Interviewer: The target is a Rieske (2Fe-2S) protein from Actinomadura: MTRLEGIRERLSEDPVVRVETAHGPYVVRLVGGRPVVHHALCPHRGGPLEDAYQVGGLLICAWHRSTFRARDGRTVHGPACSGLPVVPARFDGPDLVVDWPEEPSDATGA

The starting antibody Fv, numbered sequentially along its heavy (HC) and light (LC) chains, is: VH: QVQLVQSGAEVKKPGASVKVSCKAFGYTFTKHSIHWVRQAPGQGLEWVGWIFPMFGITRYAQKFQGRVTMTRDTSISTAYMELSRLRSDDTAVYYCARLLELTRGFLDSWGQGTMVTVSS VL: DIQMTQSPSSVSASVGDRVTIACQASQYLFSKVNWYQQRPGKAPQLLIYKAKKLHSGVPSRFSGSGSGTDFTLTINSLQPEDFATYYCQQYVDDVVTFGGGTKLEIK

Modelled complex:
């Protein structure tokens, strides 16, 4: 588990927060009032998802319009053919606790 | 310069439908949701719903579910709101408004309003 | 559903007065309250966004404050052109909710 300090206050200033983690760049955003942590780069060609359109429960990459369900990263519309990685997270007071999967089966690039 | 221009006033009988248009100028129409907000005479603002023109995605206030349809024509940068089975209490000014940023929810540009009068 | 309770429903004040308008949400908001001014016969205009940031061209006599559930709009040194109705508004889960409005009448 990783604790990202002060995320509640940062989200009160900007609904979209980019964070650098030991697992790479991620974005924290509010979806339905809940925190969602997803990979910062679109799986198609690395478009920055802090700039994505968030509408109707969707995230739409600004570069080539790959479309993902915001809650869980499932691909709704290409050109991306793989889902957007989303990691479980919850607030704990002012901080965000991110539940990174315990070392994904030795296939991780870490 | 951002501008939203709406169609003219309408007079309708109960049970009819009305379709109001909202033509956008001065920005990329497909990148911003258009919200519809109405105001009955002497009353406050009431949200009706929104459309995101890029994909035609919509959401309606629960009160209007089943009676409202929002559409757009991206080739002429125009959004539409159609309200069916009109009642006298649908008499209001109907505004379209642009949502500046999809995640922050502020309506920075408003149309001039369209008066819809429903009377027998 | 988030409900917005706006008070007072109307207020009479003189030019130069300080006026405060309150808005309460039924649940916690992450400073996502906006304020609009509507002059008679005109469309609403954005005044303040994110609870306290002035929209471009808005006079500095307007200010917003608050977070969570309690928000205020303050007009310092009221001017004749400030005669209008004021609405708070929030945006949660792609849903817009307006307060009931406060009509500001100048004595």
């Amino acid at each position: 588990m990783t604790r990202l300090e002060g995320i509640r206050e940062r989200l009160s200033e900007d609904p979209v927060v980019r964070v650098e983690t030991a697992h790479g760049p991620y974005v924290v955003r509010l979806v339905g009032g809940r925190p969602v942590v997803h990979h910062a780069l679109c799986p198609h060609r690395g478009g920055p998802l802090e700039d994505a359109y968030q509408v109707g429960g969707l995230l739409i990459c600004a570069w080539h319009r790959s479309t993902f369900r915001a809650r869980d990263g499932r691909t709704v519309h290409g050109p991306a053919c793989s889902g957007l990685p989303v990691v479980p997270a919850r607030f704990d007071g002012p901080d965000l606790v991110v539940d990174w999967p315990e070392e994904p089966s030795d296939a991780t690039g870490a | 310069q951002v501008q939203l221009v709406q169609s003219g006033a309408e007079v309708k009988k109960p049970g009819a439908s009305v379709k109001v248009s909202c033509k956008a100028f001065g920005y990329t129409f497909t990148k911003h949701s258009i919200h519809w907000v109405r105001q009955a005479p002497g009353q406050g603002l009431e949200w009706v719903g929104w459309i995101f023109p890029m994909f035609g995605i919509t959401r309606y206030a629960q009160k209007f579910q089943g009676r409202v349809t929002m559409t757009r024509d991206t080739s002429i940068s125009t959004a539409y709101m159609e309200l069916s089975r009109l009642r006298s209490d649908d008499t209001a000014v109907y505004y379209c408004a642009r949502l500046l940023e999809l995640t922050r929810g502020f309506l920075d540009s408003w149309g001039q309003g369209t008066m819809v009068t429903v009377s027998s | 559903d988030i409900q917005m309770t706006q008070s007072p429903s109307s207020v009479s004040a003189s030019v130069g007065d300080r006026v405060t308008i309150a808005c309460q949400a039924s649940q916690y908001l992450f400073s996502k309250v906006n304020w609009y001014q509507q002059r008679p016969g005109k469309a609403p205009q954005l005044l303040i966004y994110k609870a306290k940031k002035l929209h471009s061209g808005v006079p500095s006599r307007f200010s917003g404050s608050g977070s969570g559930t309690d928000f205020t709009l303050t007009i310092n040194s009221l001017q004749p052109e400030d005669f209008a109705t004021y609405y708070c508004q929030q945006y949660v889960d792609d849903v817009v909710t307006f307060g009931g409005g406060t009509k500001l009448e100048i004595k």

Designer: Every structure and outcome here is computed rather than measured, with each effect resting on how a structure prediction model scores the interface.

Interviewer: The first mutant is HC L102I, in CDR-H3, where leucine rests against target Y53. How does it fare?

Designer: It ranks far worse, with no reliable placement on the target. Isoleucine is similarly hydrophobic, so shape may be the difficulty.

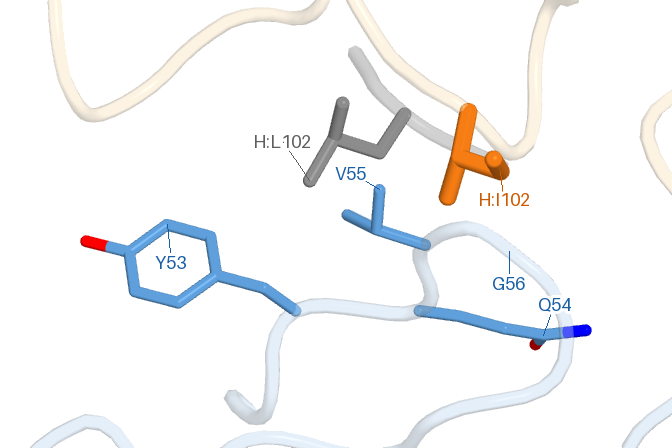
HC L102I is shown near target Y53, Q54 and V55, with the old side chain gray, the new one orange and target residues blue. Throughout, dashed lines are the polar contacts of just the one model drawn; the description keeps to bonds found in a majority of the models.

Interviewer: What about LC D93T, replacing a CDR-L3 aspartate that lies against target G32?

Designer: This is predicted to be very helpful, and the mutant becomes the parent sequence. Threonine keeps that contact, while HC F55 gains target Y53, HC I57 reaches target V55, and LC K32 hydrogen-bonds to the backbone of target L11. A neutral residue probably sheds water more easily against this glycine loop, letting both chains settle.

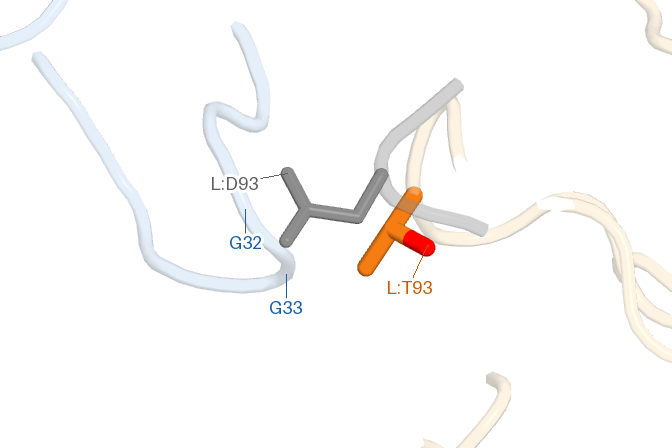
LC D93T appears beside target G32 and G33.

Interviewer: Next is HC R59Y + HC T103A + LC F30H. What do the old residues touch?

Designer: The arginine has no stable partner, the threonine meets target P15, and the CDR-L1 phenylalanine nestles among target R8, S12, L30 and F91. The mutant is far inferior by the score, and its position is uncertain. Histidine may be too polar for that patch, though any of the replacements could contribute.

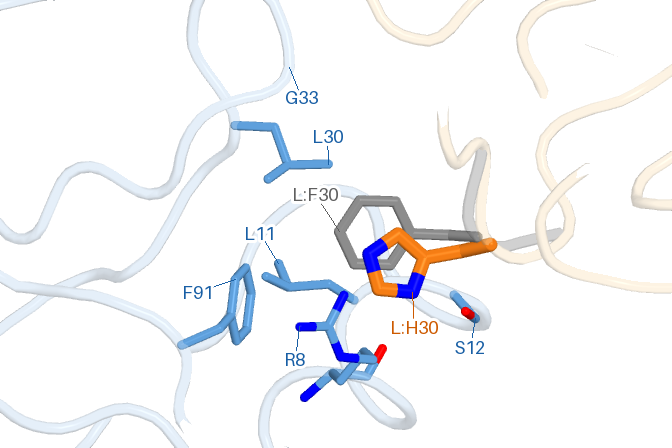
LC F30H is drawn with target R8, S12, L30 and F91.

Interviewer: And LC D94Y, where the aspartate only grazes target G56 and G57?

Designer: It is predicted to be very harmful. No dependable arrangement emerges. Tyrosine might crowd the loop, but such faint contacts do not explain so large a loss.

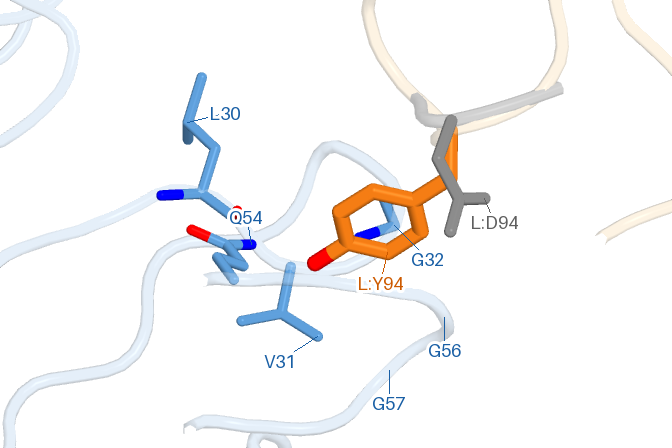
LC D94Y is shown with target Q54, G56 and G57.

Interviewer: What does HC F52I + LC Y28I + LC K32R alter?

Designer: The phenylalanine covers target Y53 and V55, the tyrosine leans on target R8, and the lysine touches target L30 besides bonding to the L11 backbone. The combination ranks much worse and cannot be placed with confidence. Losing two aromatic faces could be costly, but their effect is inseparable from the arginine's.

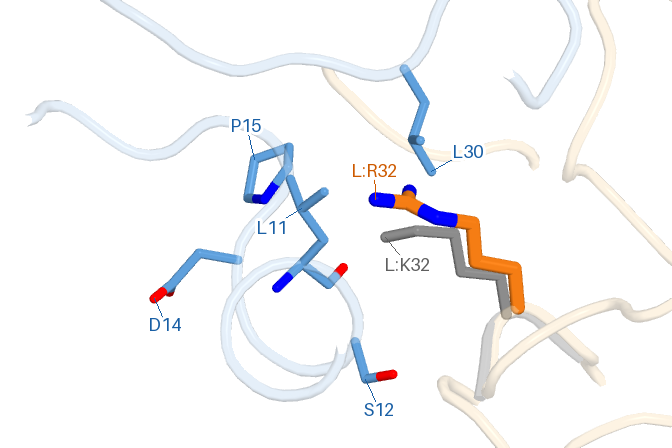
LC K32R appears near target L11, P15 and L30.

Interviewer: Then comes HC F55L + LC F30R + LC S31G.

Designer: HC F55 contacts target Y53, I60 and R65, LC F30 occupies the patch around target L30 and F91, and LC S31 brushes target S12. By the score, this mutant is much inferior, with no settled orientation. Arginine near target R8 may bring charge repulsion, and glycine may loosen CDR-L1.

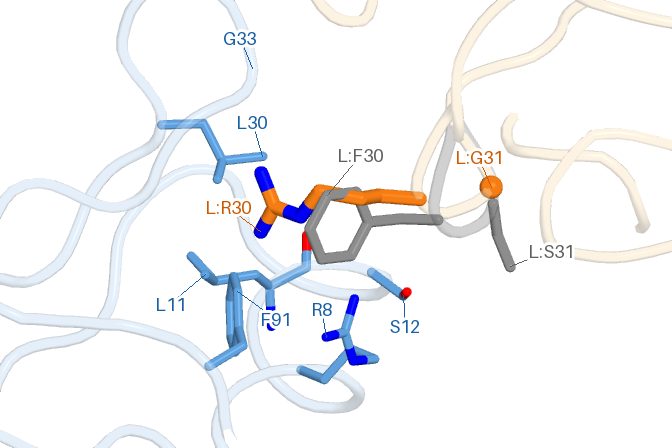
LC F30R + LC S31G is drawn with target R8, S12, L30 and F91.

Interviewer: How about HC I57L + HC R59Q + LC V92Q?

Designer: The isoleucine sits against target V55, the arginine lacks a lasting contact, and the valine skims target G33. Together the replacements rank far worse. The modelled complex is too uncertain for its contacts to explain why.

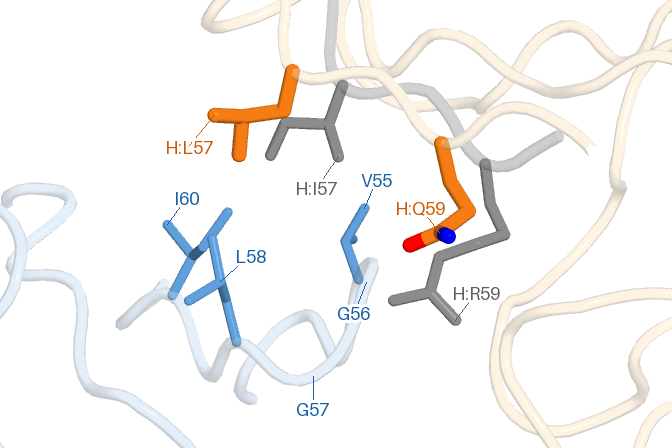
HC I57L + HC R59Q is shown near target V55, G56 and L58.

Interviewer: LC K32V replaces the lysine that meets target L11 and L30. What happens?

Designer: The replacement is predicted to be very harmful. Valine makes no stable contact, HC I57 loses target V55, and LC Y28 loses target R8. New contacts from HC T103 to target Q54, and from HC R104 to target P15 and the L11 backbone, do not compensate. Valine is probably too short to span the gap.

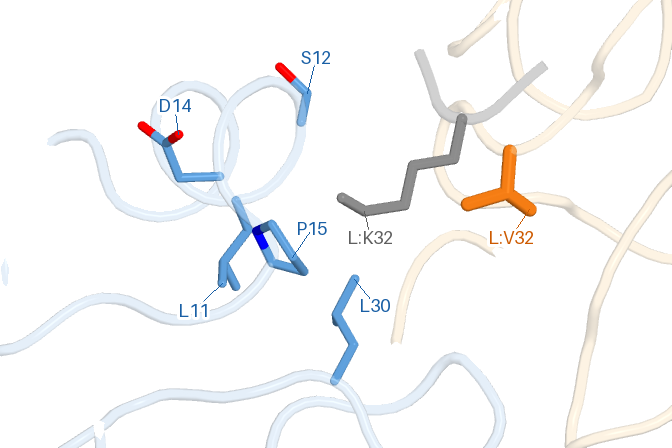
LC K32V appears with target L11, P15 and L30.

Interviewer: What of HC T103L + LC F30Q + LC V92N?

Designer: The old residues meet target P15, the patch around target F91 and, lightly, target G33, respectively. This mutant ranks much worse, and its placement is unresolved. Polar amides may be poor substitutes for the two hydrophobic LC side chains, though no replacement is isolated.

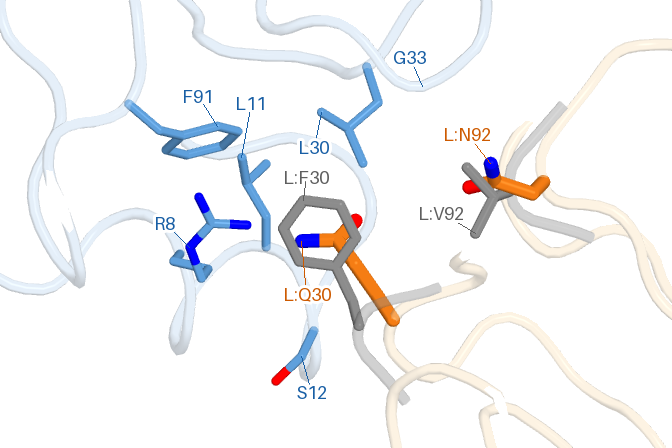
LC F30Q + LC V92N is drawn with target L30, G33 and F91.

Interviewer: LC D94R reverses the charge at the edge of target G56 and G57. How does it compare?

Designer: It is far inferior to the parent sequence by the score, with no trustworthy geometry. Since tyrosine also fares badly, small size or negative charge may matter here.

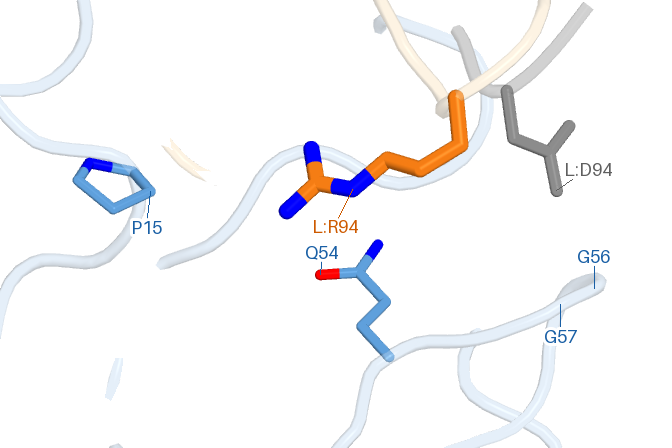
LC D94R is shown near target Q54, G56 and G57.

Interviewer: And HC F55T, replacing the CDR-H2 ring that touches target Y53, I60 and R65?

Designer: That ranks far worse, leaving no convincing fit. Small, polar threonine probably cannot cover the hydrophobic surface around target I60.

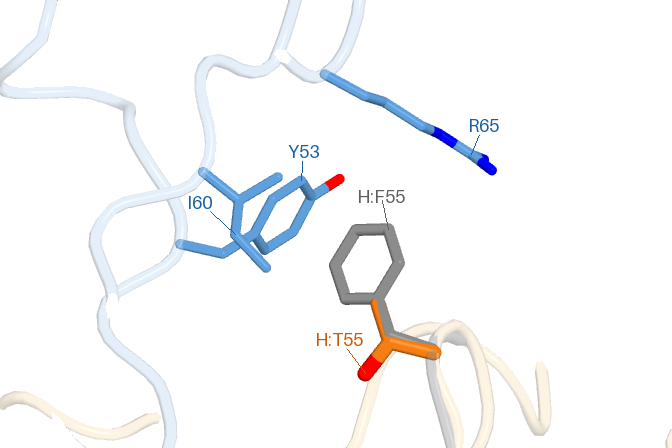
HC F55T appears beside target Y53, I60 and R65.

Interviewer: Next is HC I57W + HC T103V + LC Y28Q.

Designer: These positions contact target V55, P15 and R8, respectively. The set is predicted to be very harmful, and no clear arrangement results. Tryptophan may be too bulky, or glutamine may lack the flat face that suits an arginine neighbour.

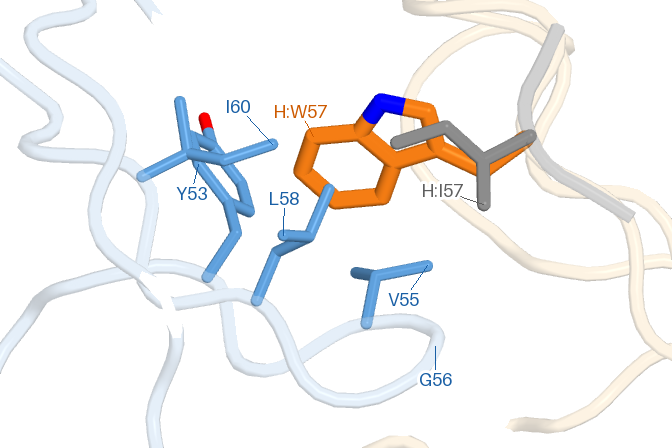
HC I57W is drawn with target V55, L58 and I60.

Interviewer: What happens with HC S33V + HC F55L + HC L102T?

Designer: The CDR-H1 serine has no steady partner, the phenylalanine touches target Y53, I60 and R65, and the leucine now only brushes target Q54 and V55. The mutant ranks better and becomes the parent sequence. HC V33 reaches target V55, HC L55 retains only target I60, and HC T102 meets target Y53. HC F52 also gains target I60, while HC I57 loses target V55.

Valine plausibly adds hydrophobic cover while leucine preserves enough of it, but the credit belongs to the set. HC F55L also appears in an earlier, much inferior mutant, so its companions matter. Threonine branches like isoleucine, so branching alone cannot explain the HC L102I result.

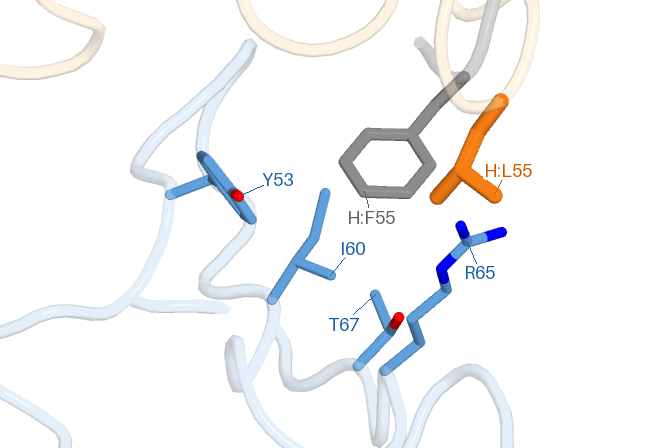
HC F55L is shown with target Y53, I60, R65 and T67.

Interviewer: How does HC E101D + LC K32L + LC V92I fare?

Designer: The glutamate has no stable contact, the lysine meets target L11 and L30, and the valine skims target G33. The combination is predicted to be harmless, ranking about level, so the parent sequence stays. LC L32 trades the lysine's contacts for target P15, which HC T103 loses. LC I92 settles against target G33, and LC F30 gains target L11. This packing may offset the lost hydrogen bond, with leucine reaching farther than valine can at LC position 32.

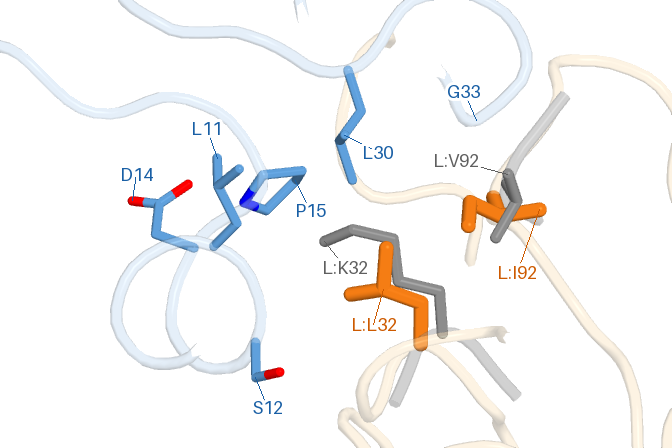
LC K32L + LC V92I appears with target L11, P15, L30 and G33.

Interviewer: And LC H55Q, at a CDR-L2 histidine without a steady target contact?

Designer: It ranks about the same and is not carried forward. Glutamine finds no partner either, presumably because the position lies away from the interface.

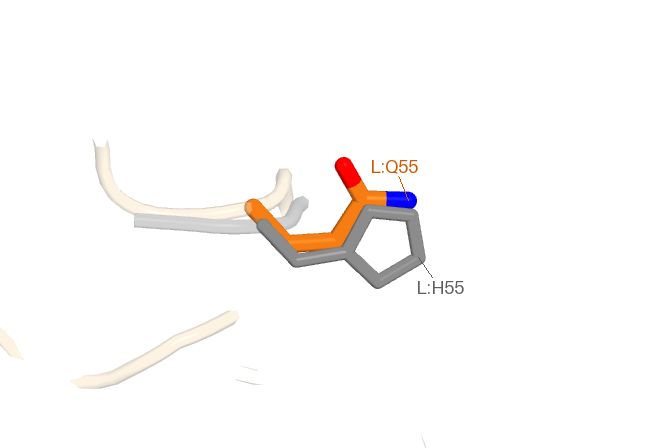
LC H55Q is shown with no target residue near enough to draw.

Interviewer: What about HC R59S + LC F30E + LC V92Y?

Designer: The arginine now grazes target G56, the phenylalanine still lies among target R8, S12, L30 and F91, and the valine brushes target G33. The mutant is far inferior by the score, with no reliable placement. Burying glutamate against hydrophobic residues could outweigh any attraction to target R8, and tyrosine might crowd the glycine loop.

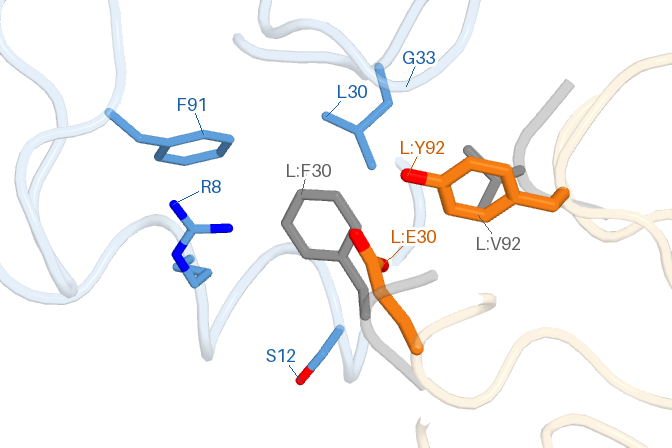
LC F30E + LC V92Y is drawn with target R8, L30, G33 and F91.

Interviewer: How does HC T103Y + LC Q27H + LC S31Q compare?

Designer: The threonine rests on target P15, the glutamine has no lasting partner, and the serine just reaches target S12. This one ranks worse. HC Y103 keeps target P15, LC Q31 sits more fully against target S12, and LC H27 finds no steady contact. These contacts do not explain the decline.

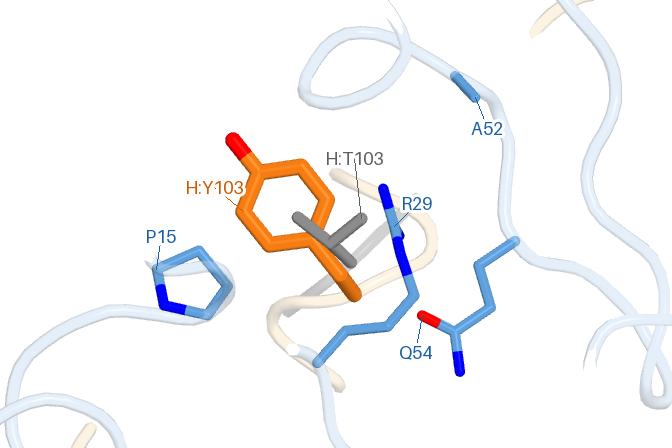
HC T103Y appears near target P15, R29, A52 and Q54.

Interviewer: Which design is best overall?

Designer: The one carrying HC S33V + HC F55L + HC L102T + LC D93T. It ranks far better than the start, and its predicted interface is moderately confident.

Its sequence is: VH: QVQLVQSGAEVKKPGASVKVSCKAFGYTFTKHVIHWVRQAPGQGLEWVGWIFPMLGITRYAQKFQGRVTMTRDTSISTAYMELSRLRSDDTAVYYCARLLETTRGFLDSWGQGTMVTVSS VL: DIQMTQSPSSVSASVGDRVTIACQASQYLFSKVNWYQQRPGKAPQLLIYKAKKLHSGVPSRFSGSGSGTDFTLTINSLQPEDFATYYCQQYVTDVVTFGGGTKLEIK

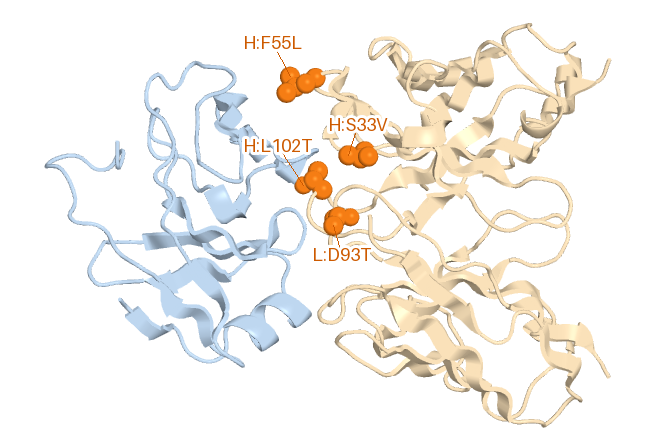
The whole final complex shows the target in pale blue and the binder in pale orange, with side chains that differ from the start as orange spheres.

Interviewer: What does this target want from a binder?

Designer: The predictions favor hydrophobic cover over target Y53, V55 and I60, supplied by aromatic HC W50 and F52 and by HC V33, M54 and L55. Threonines at HC 102 and 103 meet target Y53 and P15. Aromatic LC Y28 lies against target R8, and LC F30 spans target R8, S12, L30 and F91. LC K32 and K50 donate hydrogen bonds to the target backbone at L11 and E13. The clearest single preference is for neutral threonine over aspartate at LC 93, beside target G32.

As single replacements, the predictions disfavor threonine at HC 55, isoleucine at HC 102, valine at LC 32, and tyrosine or arginine in place of LC D94. They also favor keeping LC F30 over polar or charged alternatives, although that evidence comes only from combined replacements.